Student: The target is the preprotein translocase subunit SecB from Euryarchaeota: MIKNFDIKSVEARKFVNEYSLPNMRISNKSMITNITKSNEDIKVEFVFTVEYNPNLANIKIEGSLIYSGEDSDIILESWKEKKNEKRMQKIQMPIVQKCLIESVILAKEINIIPPVPLPTMQEKKKDYGAMFG

The starting minibinder is: SNASLQFNMDTYISDEEEDLEEIIEEIKEEYELLSVEDVEIDGYPAKKYTFEDEDGNILIAIAFEMGGRYYLIIMDYKWEN

Modelled complex:
Amino acid sequence: MIKNFDIKSVEARKFVNEYSLPNMRISNKSMITNITKSNEDIKVEFVFTVEYNPNLANIKIEGSLIYSGEDSDIILESWKEKKNEKRMQKIQMPIVQKCLIESVILAKEINIIPPVPLPTMQEKKKDYGAMFG
Amino acid sequence: SNASLQFNMDTYISDEEEDLEEIIEEIKEEYELLSVEDVEIDGYPAKKYTFEDEDGNILIAIAFEMGGRYYLIIMDYKWEN
């Protein structure tokens, strides 16, 4: 269970006022940067970035959350050992979903195209993990 | 790469379909193509490519045309070492 989803900082910058949409690459990246023990739960720190290439704009969201679940120790151990653990998707996918929504809002504020091209990808409940399988 | 778990989603946009086809061919040089499916996303006909590298990591590519432009969305989800 995700608790206390806390966005610590948000940056959105447009470097050019006009750009050609053809020949553009939009890179969305979600990184878990740290996981630590927090009582019986785990605290997860993350960074989410959107880059409009080449050097047209960027968005950066930094934050943390608390994950509470019976598998918290398994997740923490896999993080410490840097091992492939599918349970980590329970943390990573909610980060992606929430940060993409926030990025759509931020993109509108600075008048750049949405960081995802399809309407349903801009929706609150899109499950990006399901697209892998 | 950092020792973290990353989700990546890159969207390439071009007015020439050949540009995106070249990216697909570059992916084929490094990944095994498992399947190509004709799908529909938000009412747009699309092609969904599923690739696998030597380590079993999956890469999904989705190609479609919208508003006279060509889109390729590439997603992966893997441990970085």
């Amino acid at each position: 269970m995700i608790k206390n989803f806390d966005i610590k900082s948000v940056e959105a910058r447009k470097f050019v006022n006009e750009y050609s949409l053809p020949n553009m690459r939009i890179s969305n990246k979600s990184m878990i940067t740290n996981i630590t023990k927090s009582n019986e739960d785990i605290k997860v720190e993350f960074v989410f970035t959107v880059e409009y290439n080449p050097n047209l704009a960027n968005i950066k969201i930094e934050g943390s959350l608390i994950y509470s679940g019976e598998d918290s120790d398994i997740i923490l151990e896999s993080w410490k050992e840097k091992k492939n653990e599918k349970r980590m998707q329970k943390i990573q996918m909610p980060i992606v979903q929430k940060c993409l929504i926030e990025s759509v809002i931020l993109a509108k504020e600075i008048n750049i195209i949405p960081p995802v091209p399809l309407p349903t990808m801009q929706e609150k409940k899109k499950d990006y993990g399901a697209m892998f399988g | 790469s950092n020792a973290s778990l990353q989700f990546n989603m890159d969207t390439y946009i071009s007015d020439e379909e050949e540009d995106l086809e070249e990216i697909i061919e570059e992916i084929k040089e490094e990944y095994e193509l498992l399947s190509v499916e004709d799908v529909e996303i938000d009412g747009y006909p699309a092609k969904k490519y599923t690739f696998e590298d030597e380590d079993g990591n999956i890469l999904i590519a989705i190609a479609f045309e919208m508003g006279g432009r060509y889109y390729l969305i590439i997603m992966d989800y893997k441990w970085e070492n």

Tutor: Every structure here is modeled, so each effect on binding is a prediction rather than a measurement.

Student: What does the first candidate, F7L/M9Q, do?

Tutor: It ranks far worse. Binder position 7 keeps touching target Q92 and F132 but loses M93 and V96. Position 9 leaves target M121 and Y128 for L118 and a hydrogen bond to the V116 backbone. Lost hydrophobic contact is a likely cause, though this pair cannot apportion the blame.

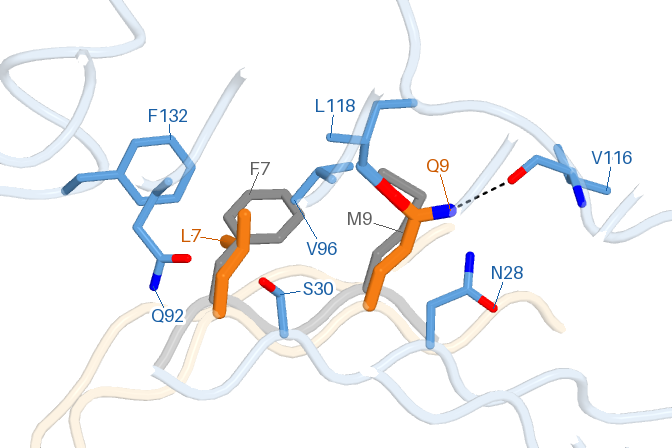
F7L/M9Q, with old side chains gray, new ones orange and target residues blue, including Q92, V96, V116 and F132. In every panel, a dashed line is a polar contact in that particular model; the discussion ignores those that don't recur across predictions.

Student: What about W79Y in the starting binder?

Tutor: Predicted affinity falls. The tryptophan touches target K83 and hydrogen-bonds to N84, while the tyrosine only rests against N84. The binder's first strand also shifts, with its L5 losing target M88 and Q92.

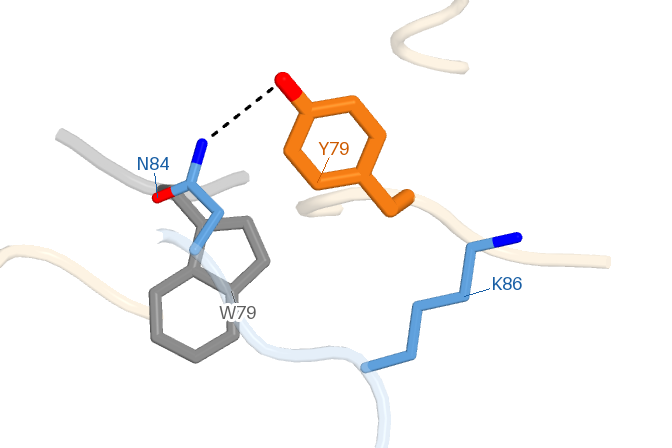
W79Y near target N84 and K86, with the old binder laid onto the new pose.

Student: And F7H?

Tutor: The calculation strongly disfavors it. Histidine keeps the backbone pairing with target S30 and touches V96, but loses Q92, M93 and F132. A smaller, polar ring probably suits this largely greasy patch poorly.

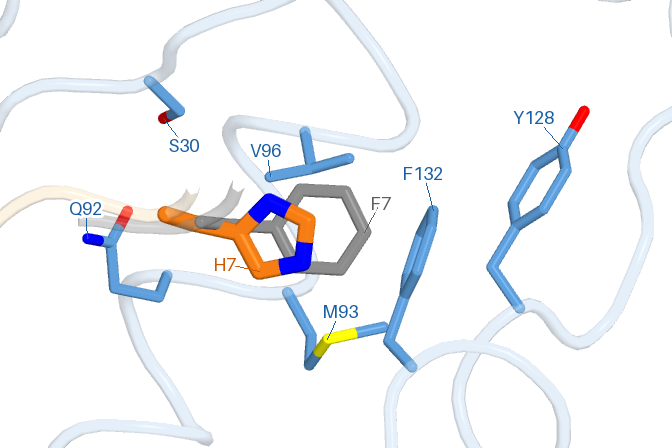
F7H among target S30, Q92, M93, V96 and F132.

Student: How does D76E fare?

Tutor: It ranks worse. The aspartate, in the binder's last strand, only grazes target F132, and glutamate has no lasting contact. Binder M9 loses target M121 and Y128, but the local contacts hardly explain why.

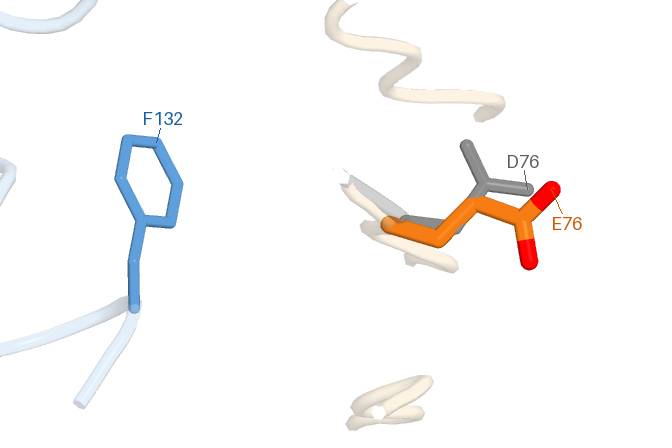
D76E beside target F132.

Student: What happens with F7L alone?

Tutor: Predicted affinity is much lower. Leucine holds the pairing with target S30 and the contact with Q92, but loses M93, V96 and F132. Taken with histidine, this suggests the site needs both the size and the hydrophobicity of phenylalanine.

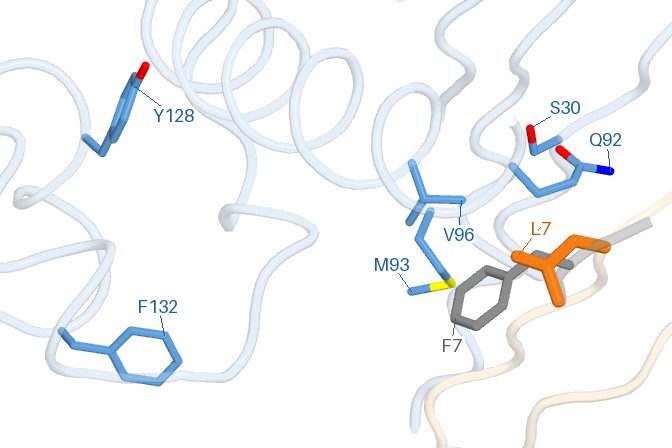
F7L with target S30, Q92, M93, V96 and F132.

Student: And D42A, in a binder loop?

Tutor: This candidate is disfavored. Aspartate touches target L118 and hydrogen-bonds to T120. Alanine has no polar side chain, and the loop instead meets target K126, D127 and Y128, apparently a poorer arrangement.

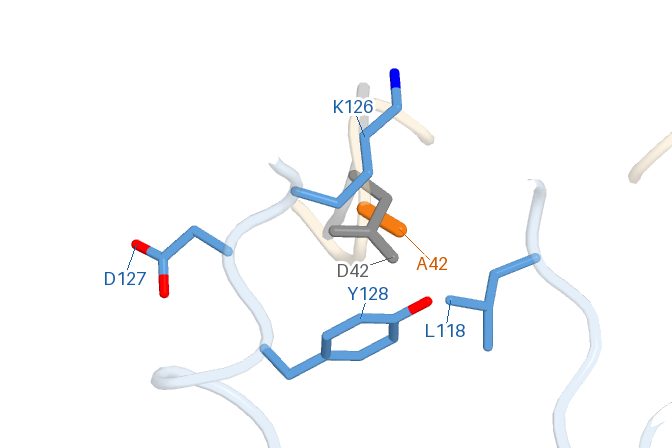
D42A with target L118, K126, D127 and Y128, the old binder laid onto the new pose.

Student: What does I58W do?

Tutor: Predicted affinity falls. Isoleucine, in the binder's fourth strand, lies against target F132, whereas tryptophan merely brushes Q89. The larger ring may not fit the same space.

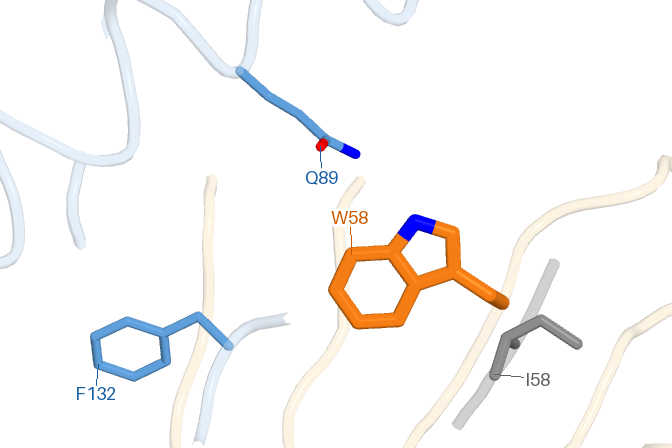
I58W near target Q89 and F132.

Student: And Y77Q, in the last strand?

Tutor: It ranks better and becomes the best design so far. Tyrosine lies against target Q89, Q92, M93 and F132 and hydrogen-bonds to the Q89 backbone. Glutamine keeps F132 and hydrogen-bonds to Q92. Despite touching less, a slimmer polar side chain may sit more easily against this helix.

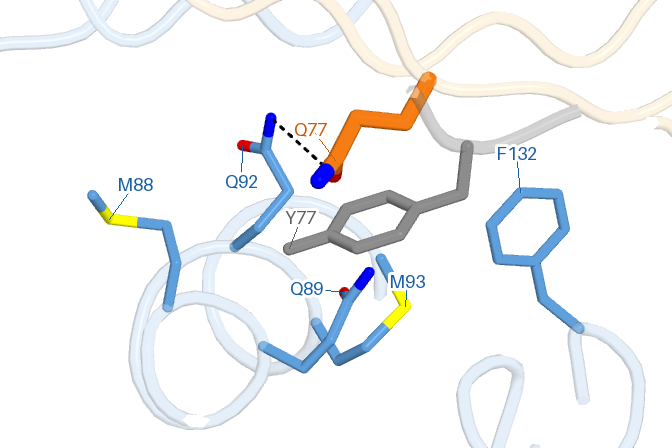
Y77Q with target Q89, Q92, M93 and F132.

Student: Building on that, what about F64L/Q77T?

Tutor: Predicted affinity is about the same, so neither replacement is kept. Binder position 64 loses target P117 but retains L118, while binder M66 picks up both. Threonine keeps target F132 without bonding to Q92, hinting that this bond is dispensable.

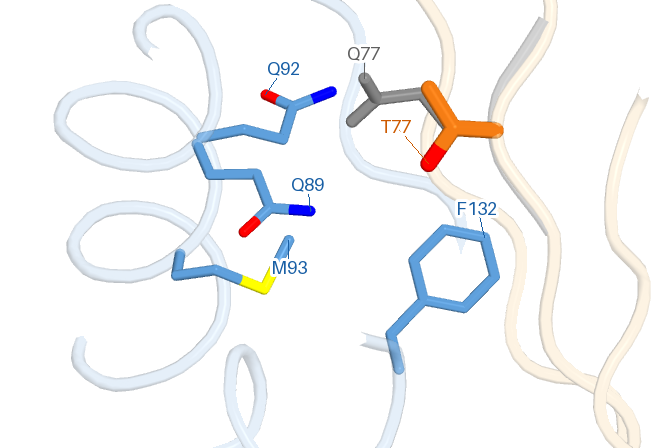
The Q77T replacement with target Q92, M93 and F132.

Student: And F64V?

Tutor: The ranking is essentially unchanged, and F64 stays. Valine gives up target P117 and L118, but binder M66 gains L118, which may compensate.

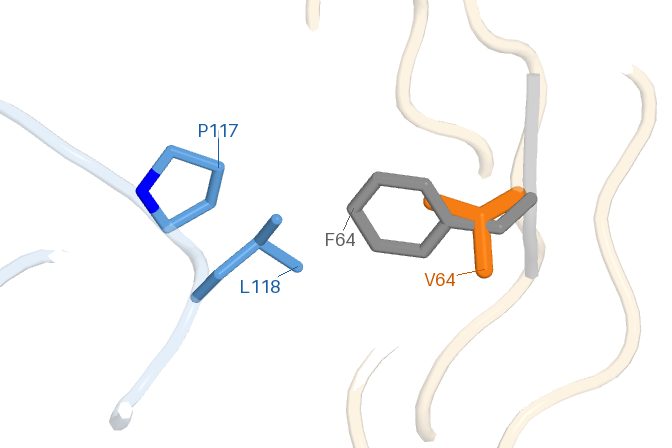
F64V near target P117 and L118.

Student: What about K48H, in the third strand?

Tutor: Predicted affinity falls steeply. Lysine only skims target A130, M131 and G133, and histidine makes no consistent contact. Binder M9 loses target Y128, and binder D42 loosens its hold on T120. The effect may be indirect, as such faint local contacts don't account for it.

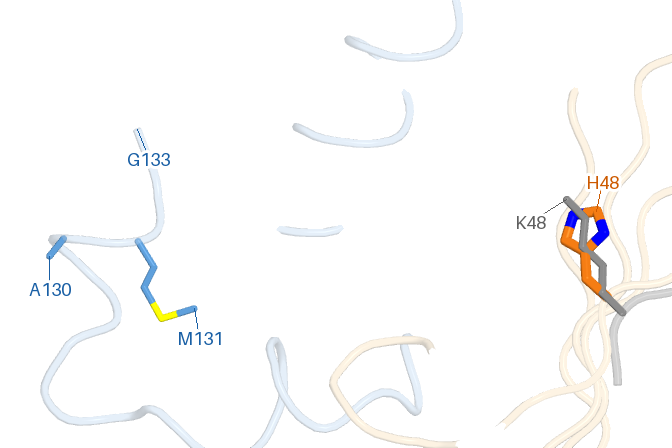
K48H near target A130, M131 and G133.

Student: How does Y12F compare?

Tutor: It ranks about level and is not kept. Either ring, on the binder's first strand, lies against target R25, so the hydroxyl seems to add little.

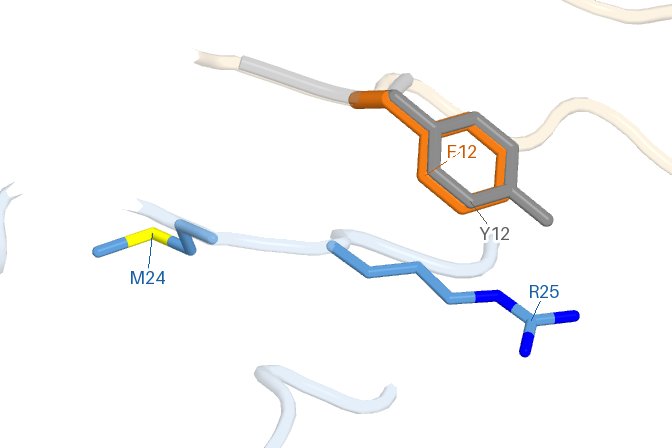
Y12F beside target M24 and R25.

Student: And M9F?

Tutor: It ranks far worse. Both residues pair with the backbone of target N28 and touch L100, but phenylalanine trades M121 and Y128 for N28 and V116. Binder D42 also loses contacts with target T120. Flexible methionine probably fits here in a way a rigid ring cannot.

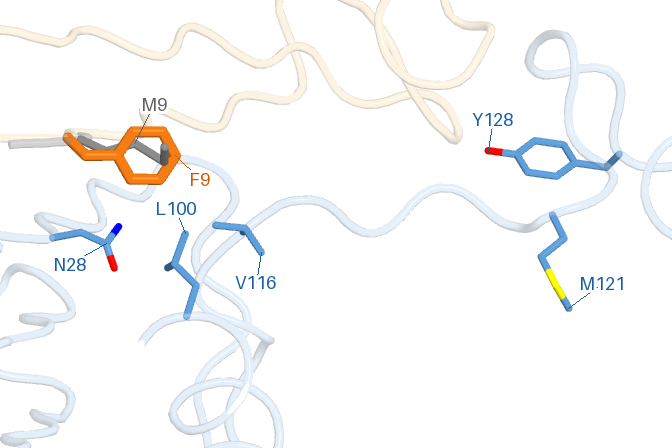
M9F among target N28, L100, V116, M121 and Y128.

Student: What does W79Y do now that the binder carries Q77?

Tutor: Predicted affinity rises, making Y77Q/W79Y the best design so far. Tyrosine keeps the tryptophan's contacts with the target's W79, K82 and K83, rests against N84, and hydrogen-bonds to the K83 backbone instead of N84. Binder Q77 gains a backbone hydrogen bond to target N84. This replacement is disfavored alongside binder Y77, so its value appears to depend on that neighbor.

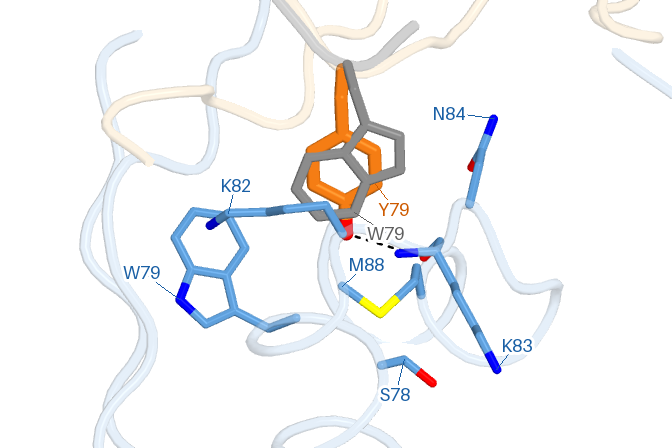
Binder W79Y with the target's W79, K82, K83 and N84.

Student: And D19N, in the binder's helix?

Tutor: The calculation is indifferent, so D19 remains. Both side chains only graze target N23, and the charge seems unimportant.

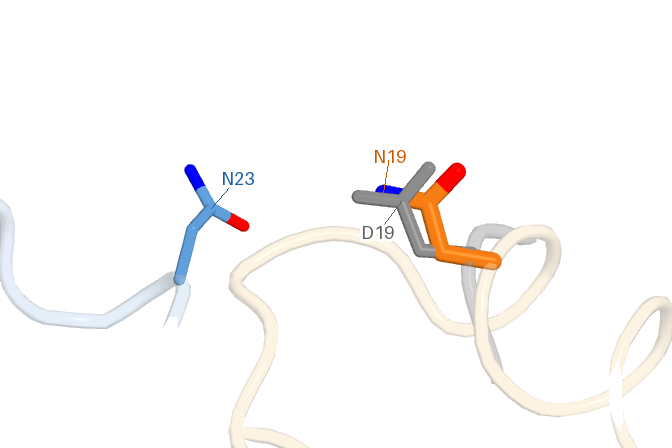
D19N near target N23.

Student: What about S4V/T11I, both in the first strand?

Tutor: The pair is favored and joins the best design so far. Binder position 4 adds target M31 to its contact with T33. Position 11 keeps its backbone pairing with target I26 and adds V116 to P117. Both replacements suit a strand and offer more nonpolar surface, but either or both could supply the gain.

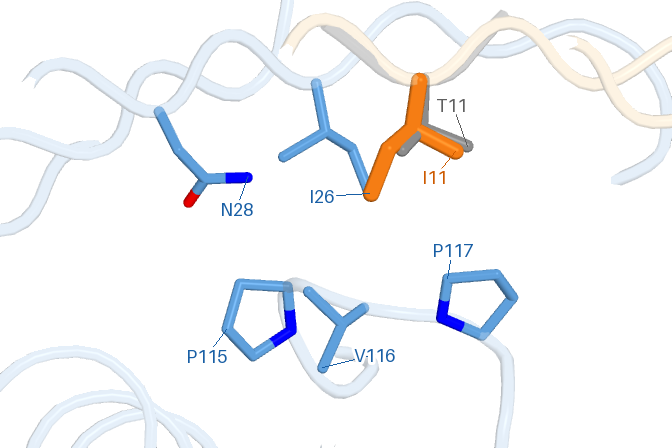
The T11I replacement with target I26, V116 and P117.

Student: How does F64W fare?

Tutor: Predicted affinity holds steady, and it is not carried forward. Tryptophan adds target P117 to the phenylalanine's contact with L118. With leucine and valine also tolerated, size seems to matter little here.

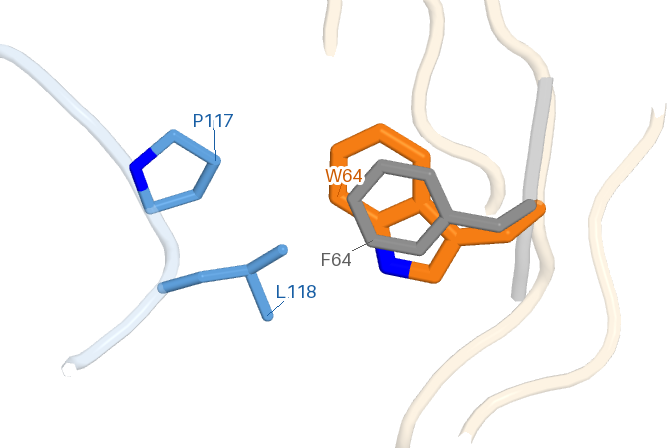
F64W beside target P117 and L118.

Student: And D15E?

Tutor: It ranks about the same, so D15 stays. Either acid in this binder loop rests against target P22, and the extra length finds no new partner.

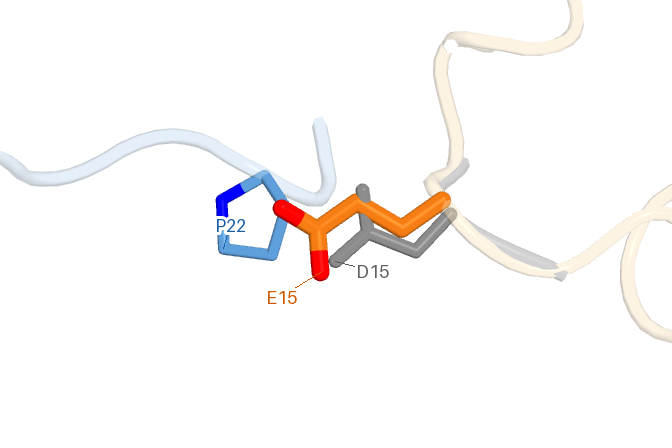
D15E beside target P22.

Student: What about Q77Y?

Tutor: Predicted affinity is far lower. Tyrosine regains its earlier contacts with target Q89, Q92 and M93, but glutamine's hydrogen bonds to N84 and Q92 vanish, as does the bond from binder N57 to target N84. The ring seems to disrupt this polar network.

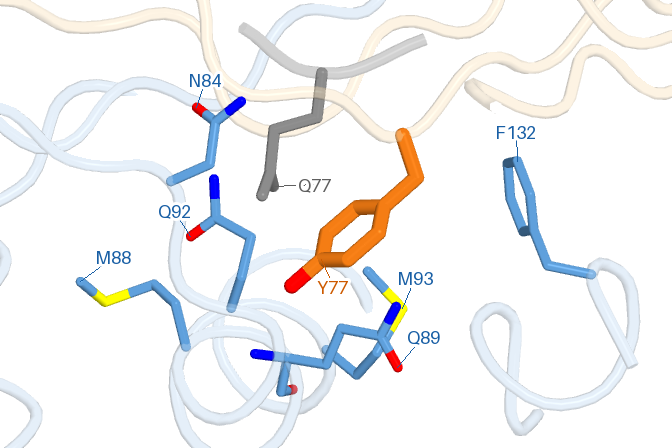
Q77Y with target N84, Q89, Q92, M93 and F132.

Student: Which design is best overall?

Tutor: The one carrying S4V/T11I/Y77Q/W79Y, which ranks far better than the start and has a confidently predicted interface: SNAVLQFNMDIYISDEEEDLEEIIEEIKEEYELLSVEDVEIDGYPAKKYTFEDEDGNILIAIAFEMGGRYYLIIMDQKYEN

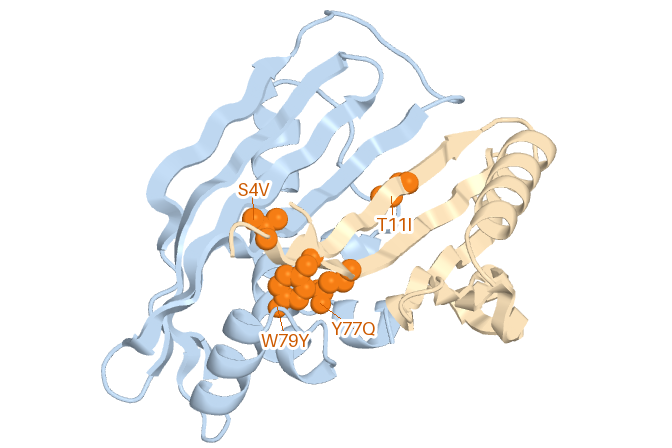
The final complex, with the target pale blue, the binder pale orange and side chains that differ from the start as orange spheres.

Student: So what does this target want from a binder?

Tutor: The predictions favor a first strand that pairs backbone to backbone with the target from P22 to I32. On it, they favor phenylalanine at 7 against target M93, V96 and F132, and flexible methionine at 9 against M121 and Y128. Branched hydrophobic residues at 4 and 11 are favored as a pair.

Elsewhere, they favor binder D42 for its hydrogen bonds to target T120, and a slim polar residue at 77, with tyrosine at 79 once glutamine is there, engaging target K83 and N84. Binder positions 12, 15, 19 and 64 tolerate the replacements tried.

The calculation disfavors leucine or histidine at 7, phenylalanine at 9, alanine at 42, tryptophan at 58 and tyrosine at 77. It also prefers leaving binder K48 and D76 alone, although they hardly meet the target.